Q: What is the target, and how does the starting design sit on it?

A: The target is an EF-hand domain and EF-hand domain pair-containing protein from Strongyloidoidea, possibly just one domain of it. The binder is a nanobody that starts with no reliably predicted placement. Structures and binding outcomes here are all predictions, with no measurements behind them.

Q: These are the sequences, each numbered consecutively from its first residue.

Target: MSSKDELRKLYDTNDSDKNGSLNLNEATKAITNVKENLKNPDNFENDFKKLAPNGEISFEDFCKLFKGF

Starting nanobody: QVQLVESGGGLVQAGGSLRLSCAASGFTISNRYGYWYRQAPGKEREWVAAIYPDGSGPRYADSVKGRFTISRDNAKNTVYLQMNSLKPEDTAVYYCNVLEVVGGRIIEEYWGQGTQVTVSA

Here is the predicted structure of the unmutated complex.
């Protein structure tokens, strides 16, 4: 399970356009090596879209994709 | 001998300001992300601010937005945290953290020892 500190670093280091949020492509890249920590890895894209209807996910909502958050 | 050392903490009245410095020696921080964290007694450590290696993209926890400013001076091998409009709830040990990422993986990470910030009512 990832800590919130680890999620913050994962989120920030995958924000390639530096706009302070992640689009679906960036978020998909971010979770590549931590899929086992997701609540529902097979449904990741749908879960992302529910939390980020405008296509950009906040850090707080990004954390909700993970077990224990 | 590799060190990351915070300084600038102290006792200040509410509404006051402090400037924290985080100086690296024995390694270069210019290719590393800069972070500030804090930990109050009896609480989990929480993220405060982050800055990209080139000094762009400063980001803040909601609790400090508009009051704190993270910056860096790569020529001085130092990360800063300017803290304005301090509140008693900002009382904590403040930790500097720098990390290098290659290919989406954290490959190297350093933490400082912490500097105490105490804000009296």
């Amino acid at each position: 399970m990832s800590s919130k500190d680890e999620l913050r670093k994962l989120y920030d280091t995958n924000d390639s356009d530096k706009n302070g949020s992640l689009n679906l492509n960036e978020a998909t890249k971010a979770i590549t090596n931590v899929k086992e920590n997701l609540k529902n890895p097979d449904n990741f894209e749908n879960d992302f879209k529910k939390l980020a209807p405008n296509g950009e996910i906040s850090f707080e909502d990004f954390c909700k994709l993970f077990k224990g958050f | 001998q590799v060190q990351l050392v915070e300084s600038g903490g102290g006792l200040v009245q509410a509404g006051g300001s402090l400037r924290l410095s985080c100086a690296a020696s024995g390694f270069t921080i210019s290719n590393r992300y800069g972070y500030w964290y804090r930990q109050a007694p009896g609480k989990e450590r929480e993220w405060v601010a982050a800055i990209y290696p080139d000094g762009s993209g400063p980001r803040y926890a909601d609790s400090v937005k508009g009051r704190f400013t993270i910056s860096r001076d790569n020529a001085k091998n130092t990360v800063y945290l300017q803290m304005n409009s301090l509140k008693p709830e900002d009382t904590a040990v403040y930790y500097c953290n720098v990390l290098e990422v290659v290919g989406g993986r954290i490959i190297e990470e350093y933490w400082g020892q912490g500097t105490q910030v105490t804000v009296s009512a």

With this nanobody as the reference, what does Y35T+A50V+R59G do? It changes CDR1 and CDR2 residues whose partners are unknown.

A: The variant comes out behind in the prediction. Its placement is also uncertain, so no contacts explain the result.

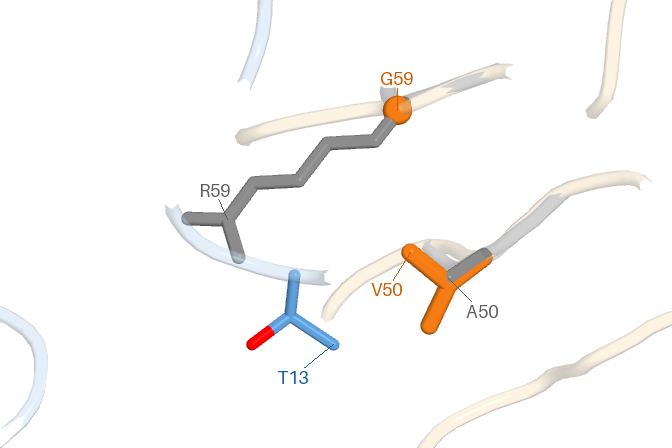
R59G and A50V near target Thr13, with the old binder laid onto the new pose; old side chains are gray, new ones orange and target residues blue. Each close-up shows one of several predicted models, with close polar atoms joined by dashes; the text goes by what most predictions agree on, which may be fewer bonds.

Q: What about Y35K+Y52N, replacing tyrosines in CDR1 and CDR2 that have no established contacts?

A: The pair is expected to hurt. Losing aromatic surface may matter, but without a trustworthy pose that is a guess.

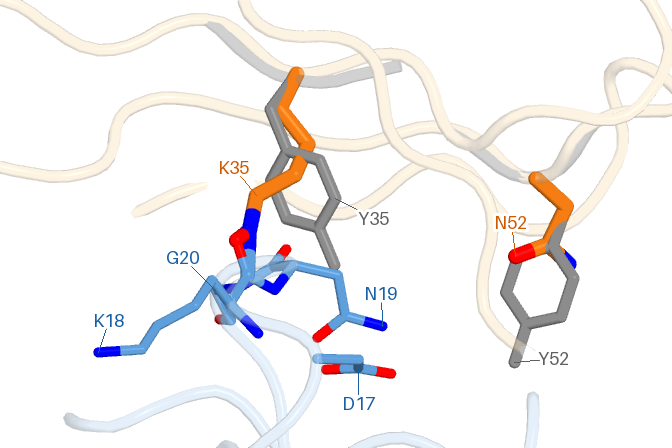
Y35K and Y52N with target Asp17, Lys18, Asn19 and Gly20, the old binder laid onto the new pose.

Q: And Y52K+V101H, in CDR2 and CDR3, where the old partners are again unknown?

A: This is a poorer predicted binder. It finds no definite position either, and the starting design remains the reference.

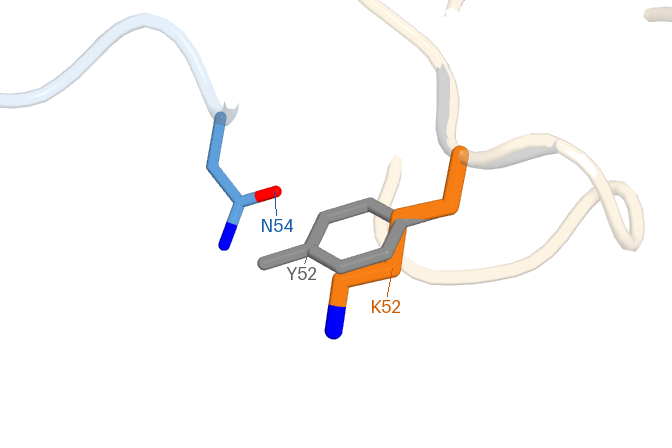
Y52K near target Asn54, the old binder laid onto the new pose.

Q: Y33M+G104E changes a CDR1 tyrosine and a CDR3 glycine, neither with known contacts. How does it fare?

A: It comes out ahead in the prediction and becomes the reference, now with a defined pose. Met33 only grazes the target's Asp12 and Thr13, while the backbone of Glu104 hydrogen-bonds to target Asn33. Replacing glycine may steady CDR3, though this variant cannot separate the two mutations.

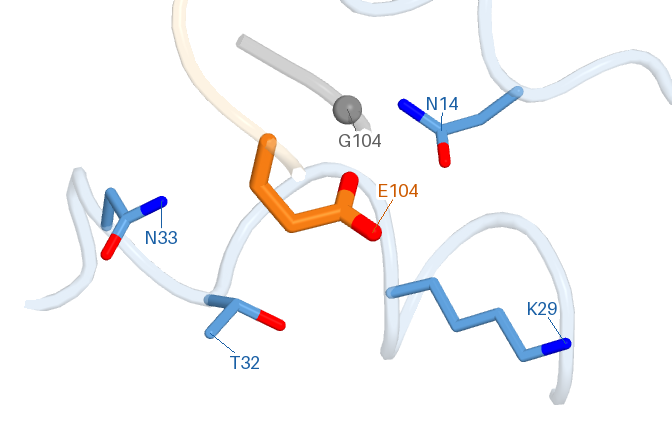
G104E with target Asn14, Lys29, Thr32 and Asn33.

Q: In that pose, Tyr35 rests against target Arg8 and Lys9 and hydrogen-bonds to Asp12. Tyr52 hydrogen-bonds to the target backbone at Asp12 and Asp15 and leans on Lys18. What does Y35R+Y52I do?

A: It is expected to hurt badly, and the pose becomes unreliable. Arginine would bring positive charge beside the target's Arg8 and Lys9, and isoleucine has no hydroxyl to offer. Either could be responsible.

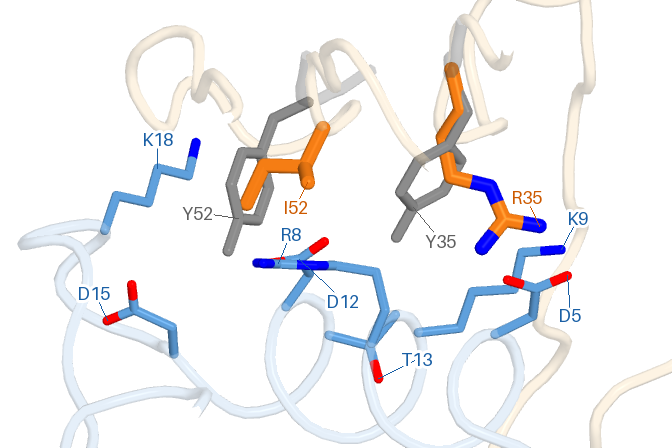
Y35R and Y52I with target residues including Arg8, Lys9, Asp12 and Lys18, the variant laid onto the earlier pose.

Q: What about Y52Q alone, changing the tyrosine that meets the target backbone and Lys18?

A: That falls behind in the prediction, with no dependable placement. Glutamine can form hydrogen bonds, but probably lacks the reach and flat face that let tyrosine do both jobs.

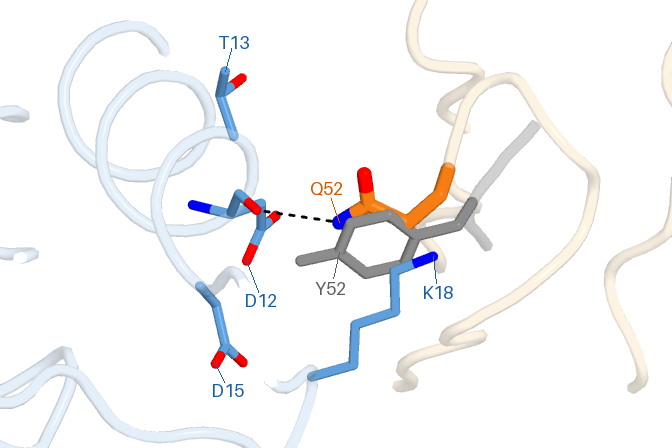
Y52Q with target Asp12, Thr13, Asp15 and Lys18.

Q: Y35N+Y52F+R59K changes both those tyrosines and Arg59, which forms salt bridges with target Asp12 and Asp15. What happens?

A: The result is a much poorer predicted binder whose position is unclear. Lysine keeps the charge, so the likelier causes are the lost ring at 35 and the lost hydroxyl at 52, though neither is isolated.

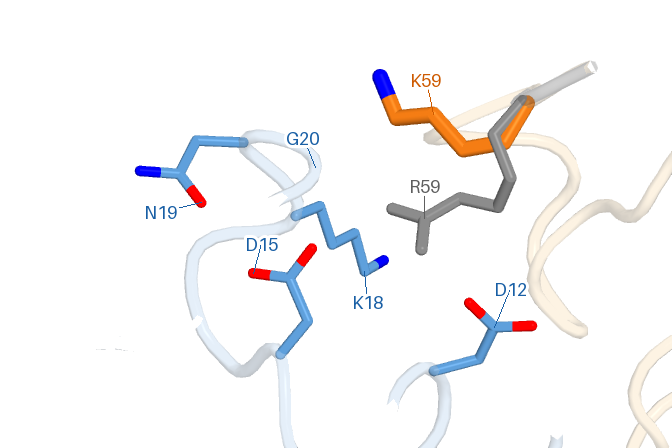
R59K with target Asp12, Asp15 and Lys18, the variant laid onto the earlier pose.

Q: R59Y+E104T replaces that bridging arginine and the glutamate whose backbone bonds to target Asn33. How does it compare?

A: It comes out far behind in the prediction, without a settled pose. Tyrosine cannot form salt bridges with the aspartates, a plausible cost, but the shorter threonine may contribute too.

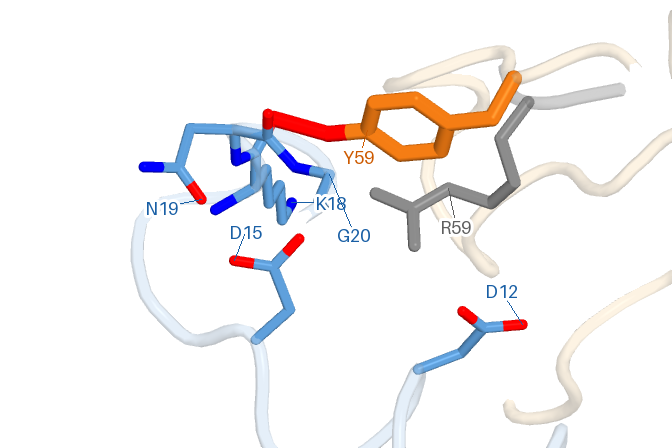
R59Y with target Asp12, Asp15, Lys18, Asn19 and Gly20.

Q: Gly103 in CDR3 has no consistent contact with the target. What does G103S do?

A: It is expected to help greatly, and this variant becomes the reference. The backbone of Ser103 hydrogen-bonds to target Asn33. Its neighbors engage too: Glu104 bonds to target Asn14, Arg105 bonds to Asn33, and Ile106 settles against Glu6. Serine is less flexible than glycine, so it may favor a loop shape that fits this surface.

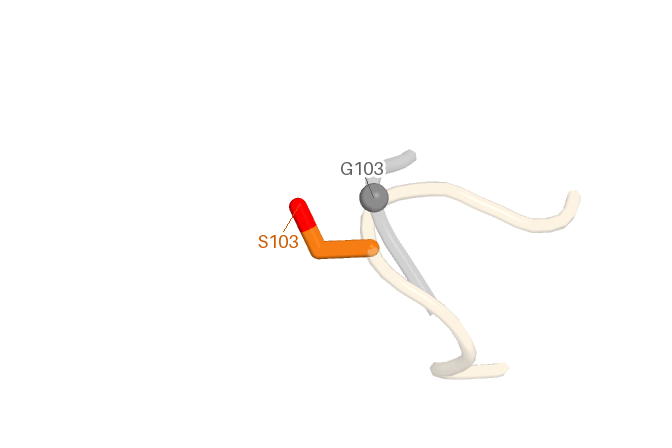
G103S, with no target residue close enough to be drawn.

Q: Glu104 now bonds to target Asn14, lies against Lys29 and Thr32, and keeps its backbone bond to Asn33. What about reverting it with E104G?

A: That gives a far poorer predicted binder. Glycine keeps only a glancing contact with target Asn14. This single mutation shows that the glutamate matters in this design, probably both for its contacts and for restraining the loop.

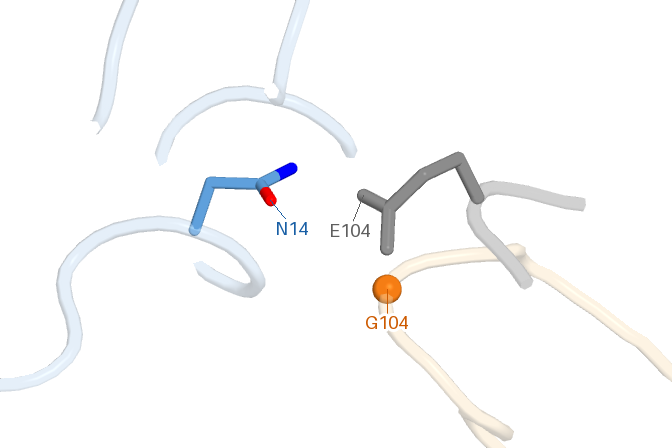
E104G near target Asn14, the old binder laid onto the new pose.

Q: Leu99 in CDR3 sits against target Lys9. How does L99D fare?

A: It is expected to hurt considerably, even though Asp99 keeps that contact and adds a salt bridge to the lysine. The binder's Tyr37 loses touch with Lys9, and Met33 shifts from target Thr13 to Asp12. Leucine probably suits the lysine's hydrocarbon stem, and the salt bridge may not repay the cost of partly burying a charge.

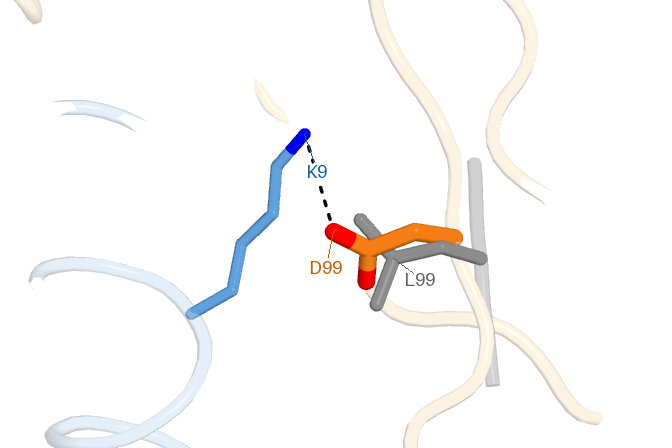
L99D beside target Lys9.

Q: E104I+R105Q replaces the glutamate that reaches target Asn14 and the arginine that touches and bonds to Asn33. What follows?

A: The variant lands well behind in the prediction. Ile104 contacts target Lys29, Thr32 and Asn33 without the hydrogen bonds, and Gln105 merely brushes Asn33. Ser103 loses its backbone bond, and Ile106 leaves target Glu6. Nonpolar contact seems a weak substitute for this polar network, though both mutations may share the blame.

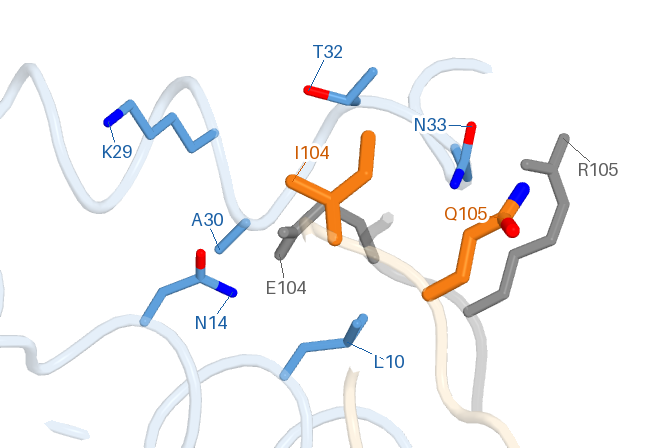
E104I and R105Q with target residues including Asn14, Lys29, Thr32 and Asn33.

Q: Ile106 nestles against target Glu6 and Lys9. What does I106H do?

A: It makes a much poorer predicted binder. Histidine holds no lasting contact, and the binder also loses the bonds from Ser103 to Asn33 and Glu104 to Asn14, along with Met33's contact with Thr13. Isoleucine's branched, nonpolar shape probably anchors the whole loop.

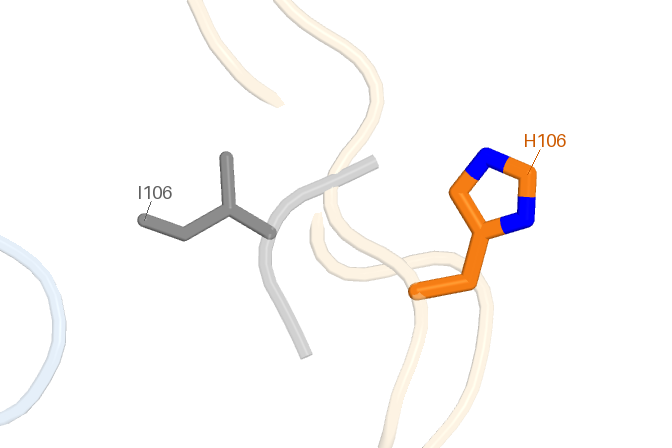
I106H, the old binder laid onto the new pose, with no target residue close enough to be drawn.

Q: Met33 touches target Thr13, Gly57 skims Lys18, and Glu104 has its contacts around Asn14 and Asn33. What about M33Y+G57N+E104G?

A: Together they are expected to hurt severely, and the placement turns uncertain. E104G is already costly alone, so this says little about the other two.

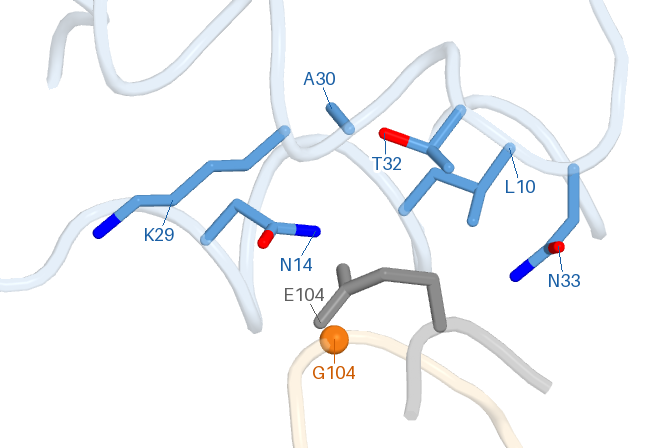
E104G with target residues including Asn14, Lys29, Thr32 and Asn33.

Q: In R32K+R59K+I107V, Arg32 and Ile107 have no regular target partners, while Arg59 bridges to target Asp12 and Asp15. How does it do?

A: It is a better predicted binder and becomes the reference. Lys59 keeps the salt bridges and also lies against target Lys18. Tyr52 gains close contact with Asp12 but loses its bond to the backbone of Asp15. Lys32 and Val107 stay unengaged. A snugger fit around CDR2 may explain the gain, but no mutation can be credited alone.

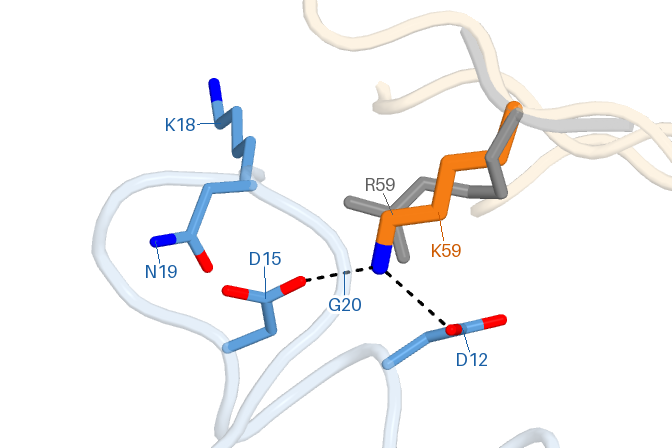
R59K with target Asp12, Asp15, Lys18, Asn19 and Gly20.

Q: Tyr35 now lies against target Arg8, Lys9 and Asp12, still hydrogen-bonding to the aspartate. What does Y35R do by itself?

A: It comes out far behind in the prediction, and the pose is no longer dependable. Arginine could in principle pair with Asp12, but losing the ring and adding positive charge near Arg8 and Lys9 probably outweigh that.

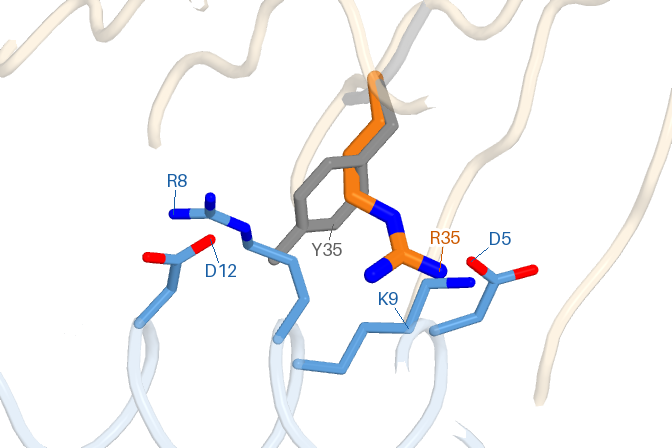
Y35R with target Asp5, Arg8, Lys9 and Asp12, the variant laid onto the earlier pose.

Q: Y52P+E104G replaces the tyrosine at target Asp12 and Lys18, and the glutamate at Asn14, Lys29, Thr32 and Asn33. What is the result?

A: The combination is expected to hurt a great deal. Pro52 keeps only the contact with target Lys18, which Lys59 now loses, and Gly104 just grazes target Leu10 and Asn33. Both CDR2 and CDR3 give up hydrogen bonds, so the loss may be shared.

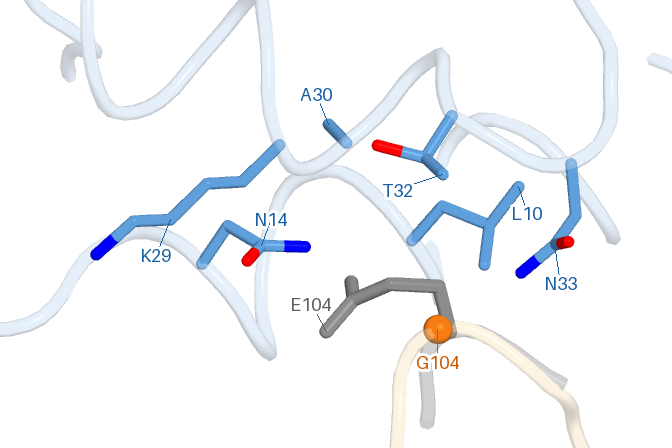
E104G with target Leu10, Asn14, Lys29, Ala30, Thr32 and Asn33.

Q: Which design is best overall?

A: The one carrying R32K+Y33M+R59K+G103S+G104E+I107V. It is a far better predicted binder than the start, with a confidently modelled interface.

Final nanobody: QVQLVESGGGLVQAGGSLRLSCAASGFTISNKMGYWYRQAPGKEREWVAAIYPDGSGPKYADSVKGRFTISRDNAKNTVYLQMNSLKPEDTAVYYCNVLEVVSERIVEEYWGQGTQVTVSA

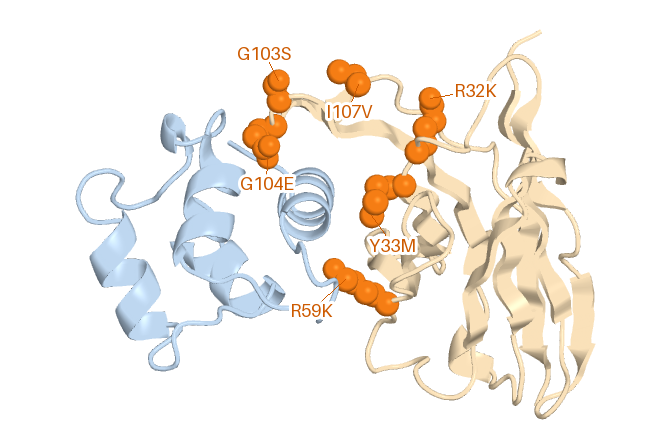
The whole final complex, with the target pale blue, the binder pale orange and side chains that differ from the start as orange spheres.

Q: What does this target want from a binder?

A: Along the target helix running from Asp5 to Asn14, the predictions favor close-fitting, uncharged side chains: Tyr35 over Arg8, Lys9 and Asp12, Leu99 on Lys9, and Ile106 against Glu6 and Lys9. The binder's Met33 and Val101 cover Thr13.

Around target Asp12, Asp15 and Lys18, they favor tyrosine at binder position 52 and a positive residue at 59. Near target Asn14 and Asn33, they favor serine at 103 and glutamate at 104, with backbones placed to bond to Asn33 and Arg105 alongside.

Other contacts are modelled but untested by mutation. The binder's Tyr37 and Arg45 meet Asp5, Trp47 meets Arg8, Asp54 and Ser56 meet Lys18, and Asn97 and Glu109 meet Lys9.

The predictions argue against glycine at 103 or 104, replacing the tyrosines at 35 and 52, and putting histidine at 106. They also warn against trading a nonpolar contact for a charge, as at 99, merely because an opposite charge is nearby.